This site on the UspA domain-containing protein from Rhodobacterales poses a problem of mixed chemistry. Its helices and loops offer leucine, isoleucine, valine and proline side chains, interspersed with acidic and basic ones. A binder has to cover the greasy patches without stranding a charge away from water or a partner.

The target sequence: MFKHIMIPVDLRLPDPVPKALKLAIKFARTDGARLTLVNVYGEQASDAPGGKAAEEMVAVLAREIGAGLGNPVDGIAIYSVDIAAEVDSILAKTAEEIEADLVVVGSHAPRLLDYIFSSHGGYLVRHSKASVFVVR

The starting binder, a 119-residue nanobody: QVQLQESGGGLVQAGGSLRLSCAASGSTSNIIRMGWYRQAPGKLRELVAAIFSSGPILYADSVKGRFTISRDNAKNTVYLQMNSLKAEDTAVYYCNAVQFPDDDLFSYWGQGTQVTVSS

Modelled complex:
């Protein structure tokens, strides 16, 4: 059914294996779908190399999941000046750019739901064909 | 099911060193990552360091150059060498393991070991 699944990840969250990630992997295996992990990072990422550190972390996670899954798994890191203000619009734009047909998100992505399901934030919804699976 | 046992915490003066150990036991096949998180009072638990079964290592930016994670595969044990300790490193340190035996991910946590850095 789905061909390309996108899932936002944050490697600094207290739960390294959130339910949304587990479900995205299950969907990818079931459909033989490609899986793309997306990390949105910003200036709050301490004194390490910003984009390189985030890019390396998400790429390593993608490689480990891909080895176990057997499907193509990629990692993308995207810089944001203000994560709180921009993350959901960045995710919606990224889903369109990579042609994802499913986005799997956790319960803490309320603005992404507004962009996809609300007519008030519907610019990216009108231009995106992705389905959204929200995990509570 | 995986059980994790931390050891090596304690009280140390600023500038000092500690070495944490975490031994994994039980059904330990298909562990793809082991690592350390820490939680200070009133703060969220944060990643400190992780080592993947394939070799790559991740560090939190705040500990790079001071902390070193290593692994003894024969013993399913990871170590965290903590040098140049600062008051801000005071926290409970938790061992974590991620296991991917089938089409599902599992995460396991130790009970935690207290590290206290005095000035």
């Amino acid at each position: 059914m789905f061909k390309h699944i996108m899932i936002p990840v944050d490697l600094r969250l207290p739960d390294p294996v959130p339910k949304a990630l587990k479900l995205a992997i299950k969907f990818a295996r079931t459909d033989g779908a490609r899986l793309t992990l997306v990390n949105v990072y910003g200036e709050q990422a301490s004194d390490a190399p910003g984009g390189k550190a985030a890019e390396e972390m998400v790429a390593v996670l993608a490689r480990e999941i891909g080895a176990g899954l057997g499907n193509p798994v990629d990692g993308i890191a995207i810089y944001s000046v203000d994560i709180a203000a921009e993350v959901d619009s960045i995710l919606a734009k990224t889903a369109e750019e990579i042609e994802a047909d499913l986005v799997v998100v956790g319960s803490h992505a309320p603005r992404l739901l507004d962009y996809i399901f609300s007519s008030h934030g519907g610019y990216l919804v009108r231009h995106s064909k992705a389905s959204v699976f929200v995990v509570r | 099911q995986v059980q994790l046992q931390e050891s090596g915490g304690g009280l140390v003066q600023a500038g000092g060193s500690l070495r944490l150990s975490c031994a994994a036991s039980g059904s330990t096949s298909n562990i793809i990552r082991m690592g350390w998180y820490r939680q200070a009072p009133g703060k969220l638990r944060e990643l400190v360091a992780a080592i993947f079964s394939s070799g790559p290592i991740l560090y939190a930016d705040s500990v790079k150059g001071r902390f070193t994670i290593s692994r003894d595969n024969a013993k399913n044990t990871v170590y965290l060498q903590m040098n140049s300790l600062k008051a801000e490193d005071t926290a409970v340190y938790y061992c974590n393991a991620v296991q991917f035996p089938d089409d599902d991910l599992f995460s396991y946590w130790g009970q935690g070991t207290q590290v206290t850095v005095s000035s």

Numbering runs sequentially along each chain and follows no antibody scheme. All structures and outcomes here come from computational prediction, and none has been measured.

At the start, the binder's CDR2 lies along the target helix bearing Met57, Val60, Leu61 and Glu64. CDR3 reaches from the target's Val17 across Leu21 and Ile25 to Arg29, while framework residues Tyr37 and Trp109 meet the target's Pro16. Each trial alters the reference, the best design so far.

## Trial 1: D103R

D103R ranks level with the starting design, which remains the reference. In CDR3, Asp103 rests against the target's Arg29. Arginine makes backbone-mediated hydrogen bonds with Arg29 and Leu69, but brings like charges together, and the salt bridge from the binder's Asp104 to the target's Lys22 disappears. Gains and losses may simply cancel.

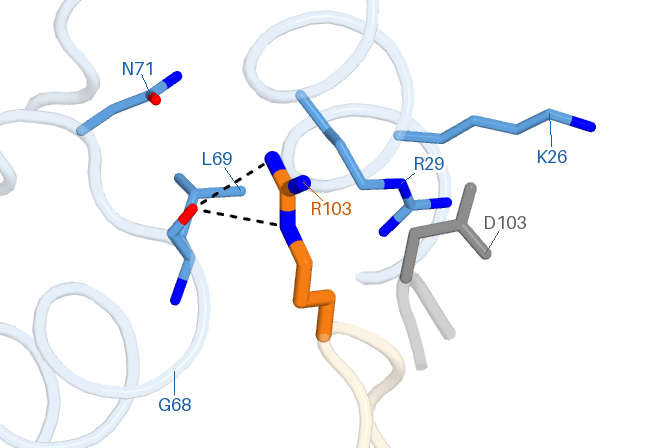
D103R near the target's Arg29 and Leu69, with the old side chain in gray, the new one in orange and target residues in blue. In every panel, a dashed line is a polar contact in that particular model; the text follows the consensus of the predictions, so the two can differ.

## Trial 2: L58V/F100I/D104R/S107I

With L58V/F100I/D104R/S107I, predicted binding is far worse. The model cannot place this binder reliably, so only the old contacts are known: Leu58 with the target's Met57, Phe100 with Ile25, Ile65 and Gly68, Asp104 with Lys22, and Ser107 with Val17. Reversing a charge beside Lys22 could hurt, but no single change can be blamed.

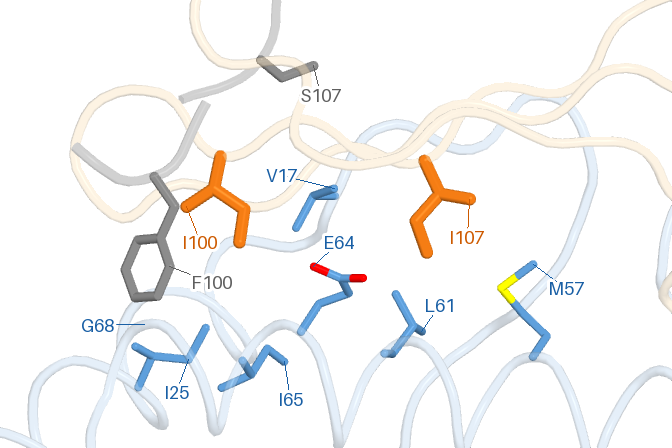
F100I/S107I with the target's Val17, Ile25, Ile65 and Gly68.

## Trial 3: R33S/L58F/F100L/D103G

R33S/L58F/F100L/D103G is predicted to bind better and becomes the reference. In CDR2, Phe58 extends leucine's contact with the target's Met57 to Glu56 and Val60, as suits a broad ring lying on a helix. Leu100 keeps the target's Ile65 and Gly68 but leaves Ile25. Gly103 only grazes the Arg29 region, and in CDR1 Ser33 gives up arginine's faint contact with Pro16.

Elsewhere, the binder's Asp104 and Leu105 lose their bonds to Lys22, while its Ser62 hydrogen-bonds to the target's Asp47 and its Glu46 comes close to that same acid. The wider coverage by Phe58 is an attractive explanation, but the credit belongs to the set.

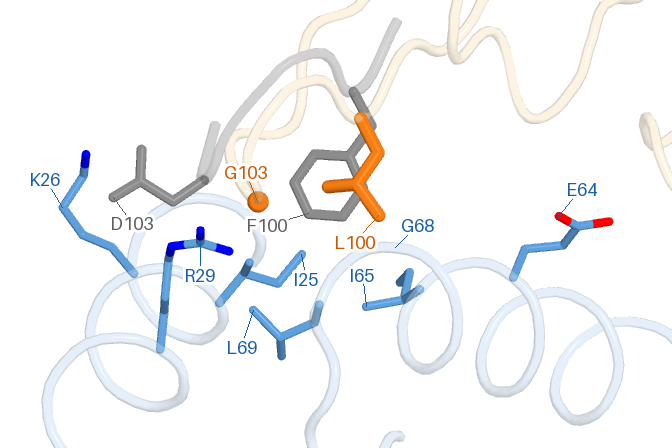
F100L/D103G with the target's Ile25, Arg29, Ile65 and Gly68.

## Trial 4: S107Y

S107Y ranks far lower. Ser107, late in CDR3, sits against the target's Val17, and with tyrosine there no dependable complex emerges. A rigid aromatic ring may not fit beside this target loop.

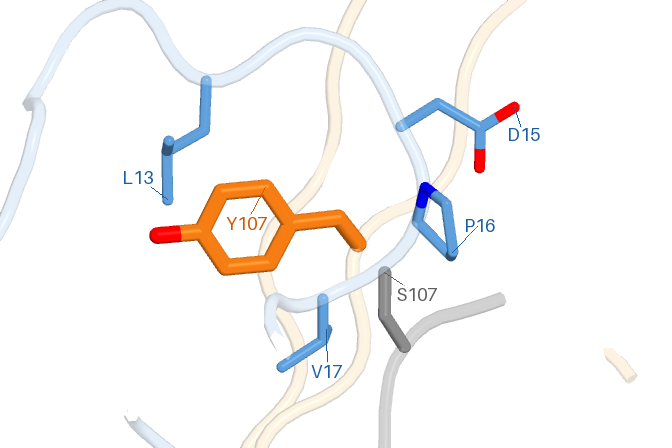
S107Y beside the target's Asp15, Pro16 and Val17.

## Trial 5: N96M/L105D/F106Y/S107K

N96M/L105D/F106Y/S107K is predicted to bind far worse, and its placement is too uncertain to read. In the reference, Asn96 meets the target's Pro16, Phe106 and Ser107 border Val17, and Leu105 covers Val17, Leu21 and Ile25. An aspartate on that hydrophobic patch should be costly to strip of water, although the accompanying changes leave this unproven.

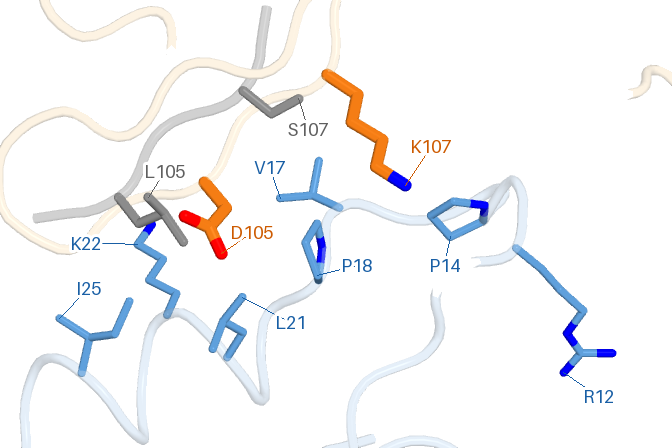
L105D/S107K with the target's Val17, Leu21, Lys22 and Ile25.

## Trial 6: I32N

I32N drops far below the reference. In CDR1, Ile32 leans on the target's Glu64, and asparagine turns this into a hydrogen bond. However, the binder's Ser54 loses its backbone hydrogen bond to Glu64, and Leu100 leaves Gly68. The new polar contact apparently cannot replace the support isoleucine gives the neighbouring loops.

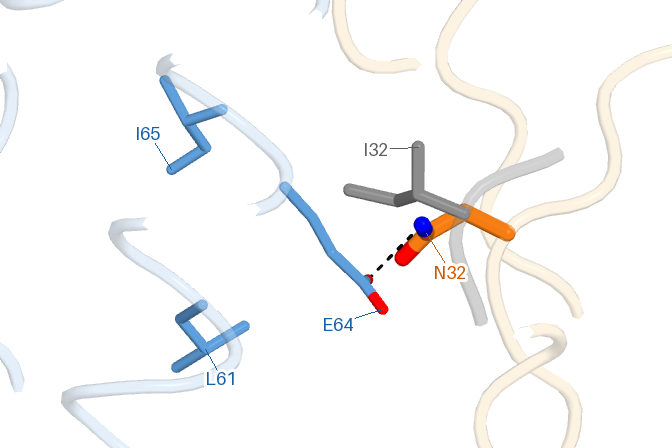
I32N with the target's Leu61, Glu64 and Ile65.

## Trial 7: I32Y

For I32Y, the prediction is far worse binding. Tyrosine reaches the target's Leu61 as well as Glu64, but the Ser54 backbone bond goes again, along with the binder's Ser62 bond to Asp47 and Leu100 contact with Ile65. Since a small amide and a large ring both disturb their neighbours, isoleucine's compact, nonpolar shape probably matters.

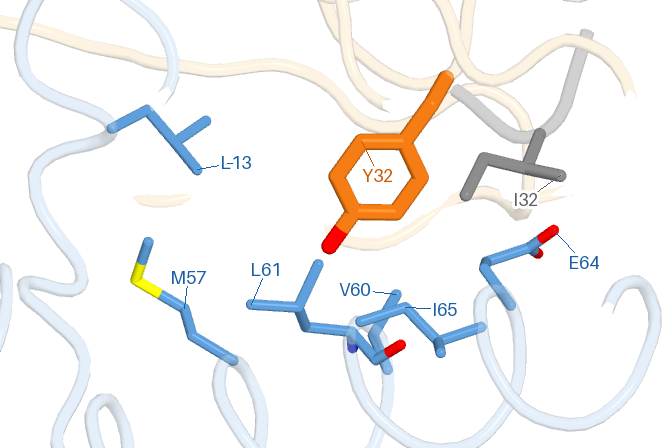
I32Y with the target's Leu61, Glu64 and Ile65.

## Trial 8: S107Q

S107Q leaves the ranking essentially unchanged and is not kept. Glutamine retains the target's Val17, adds Pro16 and hydrogen-bonds to Asp15, while the binder's Val98 loses Pro16. Position 107 can therefore take something longer than serine, perhaps because a flexible chain can adapt where tyrosine cannot.

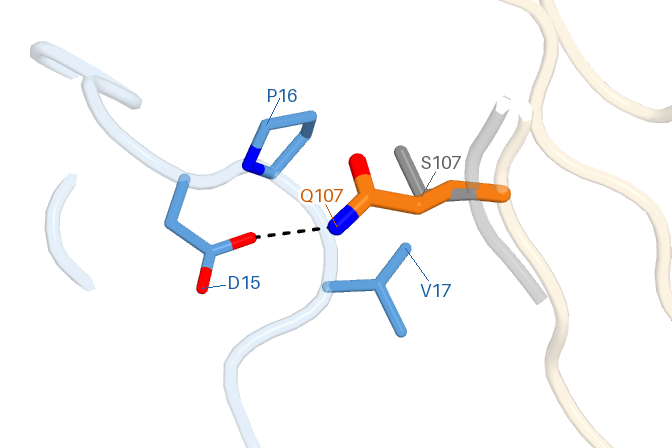
S107Q beside the target's Asp15, Pro16 and Val17.

## Trial 9: N30G

N30G ranks about the same, so the reference stands. Neither asparagine nor glycine at this CDR1 position has a lasting contact with the target, which fits the indifference.

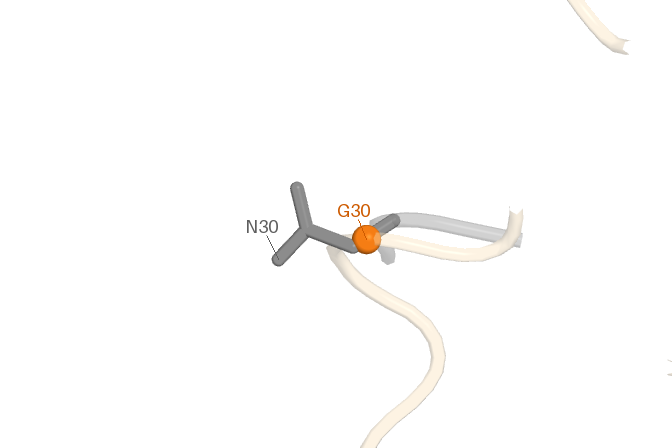
N30G, with no target residue near enough to draw.

## Trial 10: S107P

S107P is predicted to bind far worse. Proline still touches the target's Val17, and the binder's Asp104 and Leu105 even regain their bonds to Lys22, so the contacts do not explain the loss. Proline restricts the backbone and removes an amide hydrogen, which may strain the base of CDR3.

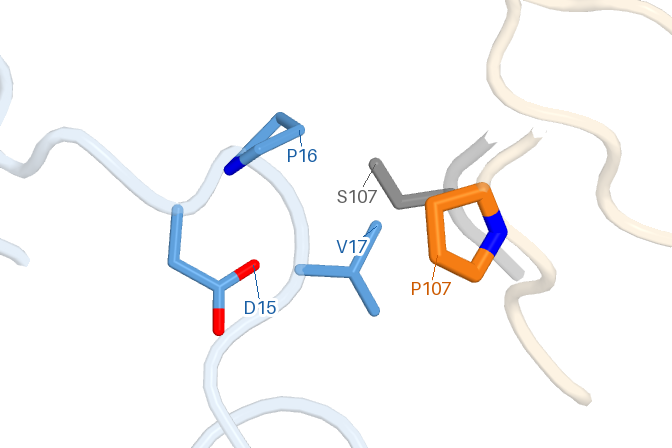
S107P beside the target's Asp15, Pro16 and Val17.

## Trial 11: F52W

F52W ranks far lower. Phe52 in CDR2 spans the target's Met57, Val60, Leu61 and Glu64, whereas tryptophan holds only Val60 and Leu61. The binder's Phe58 trades Val60 for Pro49, and the Ser54 backbone bond to Glu64 and the Ser62 bond to Asp47 both break. The larger ring seems to unseat CDR2 from the helix.

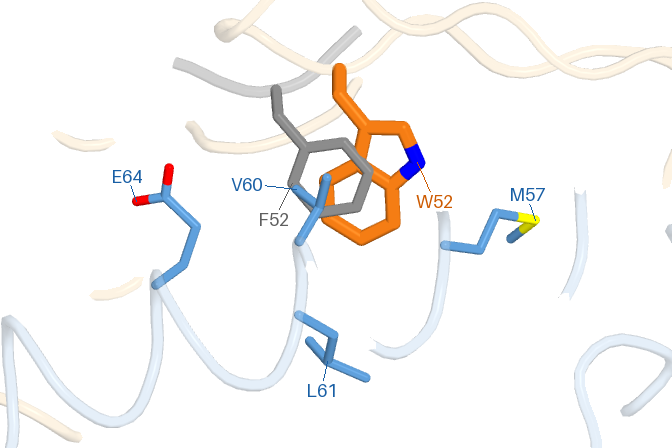
F52W against the target's Met57, Val60, Leu61 and Glu64.

## Trial 12: F106N

F106N ranks higher and is carried forward. Phe106 in CDR3 only skims the target's Val17, while asparagine hydrogen-bonds to Lys22, and the binder's Tyr37 gains contact with Pro14. A small polar group plausibly suits this lysine-flanked edge better than a ring with little to cover.

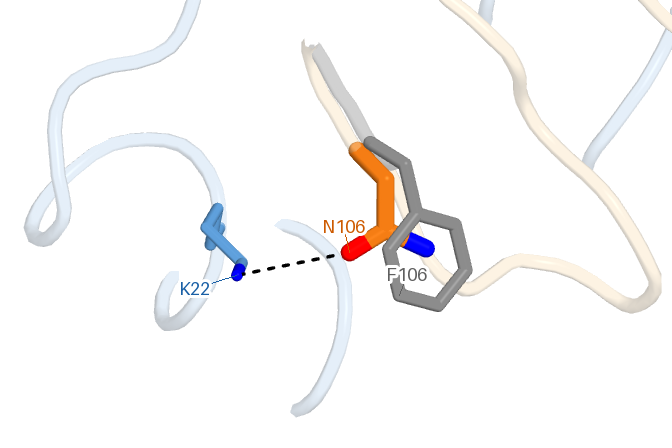
F106N beside the target's Lys22.

## Trial 13: F52L/F58L/D102Y/G103E

F52L/F58L/D102Y/G103E is predicted to bind worse. Leu52 keeps only Val60 of its helix contacts on the target, and Leu58 holds Met57 and finds Leu11 but loses Glu56 and Val60. In CDR3, the backbone hydrogen bond to the target's Arg29 passes from position 102 to Glu103, leaving Tyr102 marginal. The framework also shifts toward the target's Leu11 and Arg12. Thinner coverage of the helix is a likely cost, though it is not isolated here.

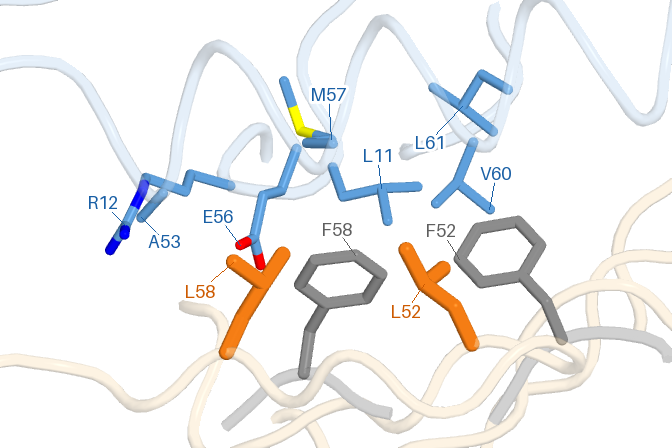
F52L/F58L with the target's Leu11, Glu56, Met57, Val60 and Leu61.

## Trial 14: S29D

S29D makes no appreciable difference to the ranking and is left behind. Serine and aspartate both stay clear of the target at this CDR1 position, so the added charge probably just faces water.

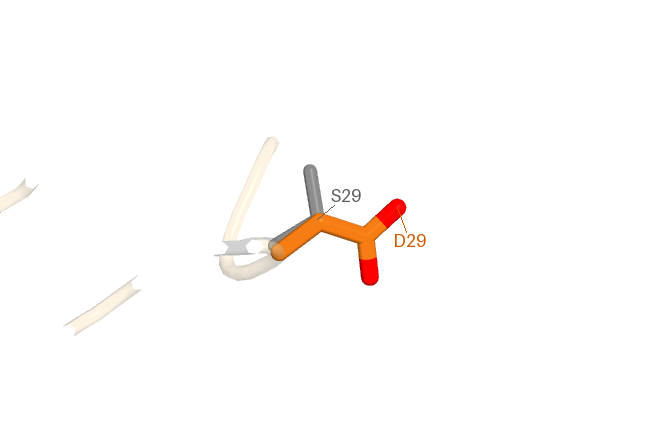
S29D, with no target residue within drawing range.

## Trial 15: S33M

S33M is predicted to bind better, giving a new reference. Ser33 has no persistent partner, but methionine reaches the target's Leu11. The binder's framework settles along the same loop: Tyr37 trades Pro14 for a hydrogen bond to the Leu11 backbone, Leu44 takes up Pro14, and Leu47 meets Arg12. The binder's Glu46 also moves away from the target's Asp47, although Phe52 gives up Met57. A long, flexible, nonpolar side chain appears to fill a gap that serine leaves open.

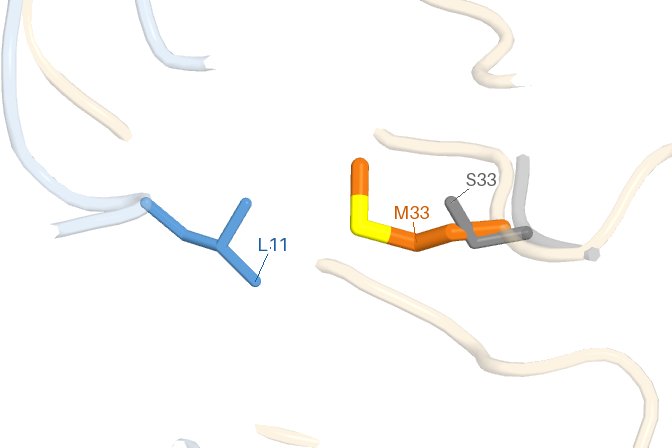
S33M beside the target's Leu11.

## Trial 16: N30G

N30G, now on the Met33 background, again ranks about level and is not adopted. Position 30 remains out of contact with the target with either residue.

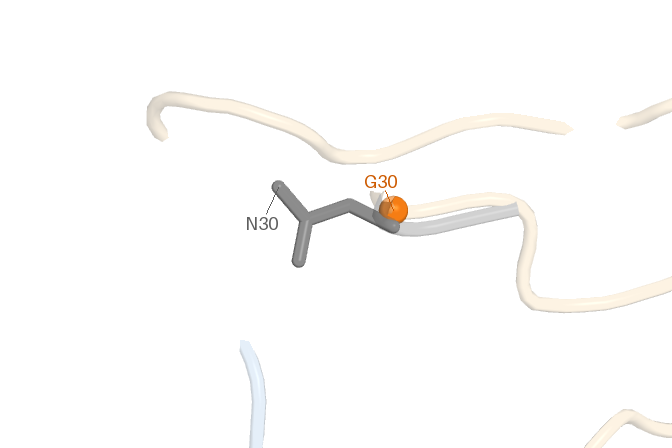
N30G, shown with no target residue close by.

## Trial 17: F52Y/D102E/G103L/D104G

F52Y/D102E/G103L/D104G ranks far lower. Tyr52 keeps the target's Val60 and Glu64 but loses Leu11 and Leu61, perhaps because its hydroxyl suits those leucines poorly. Gly104 cannot make the salt bridge that Asp104 now forms with the target's Arg29. Leu103 loses glycine's backbone bond to that arginine, although Pro101 and Glu102 form their own. The binder's Met33, Tyr37 and Leu44 also lose contacts with the Leu11 to Pro14 loop. The damage cannot be assigned to one change.

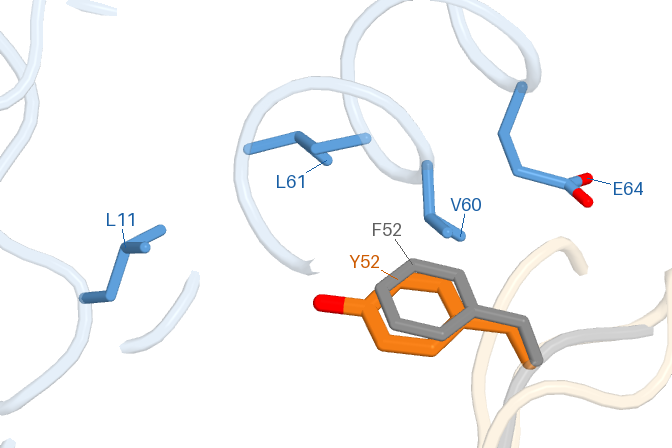
F52Y with the target's Leu11, Val60, Leu61 and Glu64.

## What this target wants

The best design is the reference from trial 15, which carries R33M/L58F/F100L/D103G/F106N relative to the start. It is predicted to bind far better than the starting design, with a confidently modelled interface.

Its sequence: QVQLQESGGGLVQAGGSLRLSCAASGSTSNIIMMGWYRQAPGKLRELVAAIFSSGPIFYADSVKGRFTISRDNAKNTVYLQMNSLKAEDTAVYYCNAVQLPDGDLNSYWGQGTQVTVSS

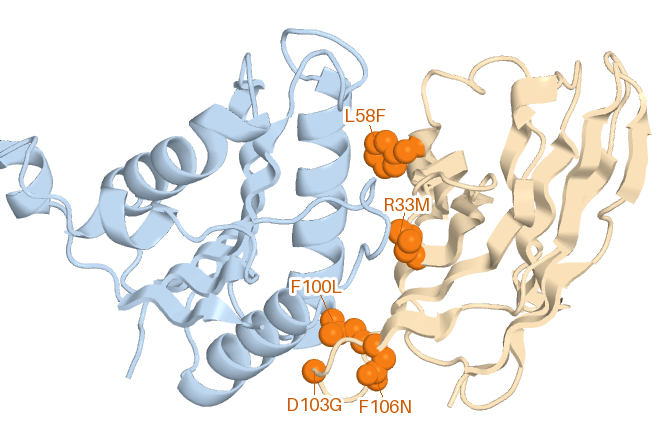
The final complex, with the target in pale blue, the binder in pale orange and side chains that differ from the start as orange spheres.

The predictions favor well-fitted nonpolar side chains at the centre. On the target helix from Glu56 to Gly68, that means the binder's Phe52, Phe58 and Leu100, with Ile32 beside Glu64 and Ser53 and Ser54 hydrogen-bonding to it. Phe52 and Ile32 have the clearest support, since single substitutions there rank far lower. On the target's Leu11 to Val17 loop, methionine is favored over serine at binder position 33, backed by framework residues Tyr37, Leu44, Arg45, Leu47 and Trp109. The binder's Leu105 covers the Val17, Leu21 and Ile25 patch.

At the edge, the predictions favor polar chemistry. The binder's Gly103 backbone and Asp104 engage the target's Arg29, and asparagine outranks phenylalanine at 106, although its bond to Lys22 is not among the final contacts. Position 107 accepts serine or glutamine, and positions 29 and 30 are indifferent to the changes tried.

The predictions disfavor tryptophan at binder position 52, asparagine or tyrosine at 32, and tyrosine or proline at 107. Charging Leu105 or removing the acid at 104 looks risky, though both are tested only alongside other changes. A new hydrogen bond or a larger ring is no gain in these models when it unseats the contacts around it.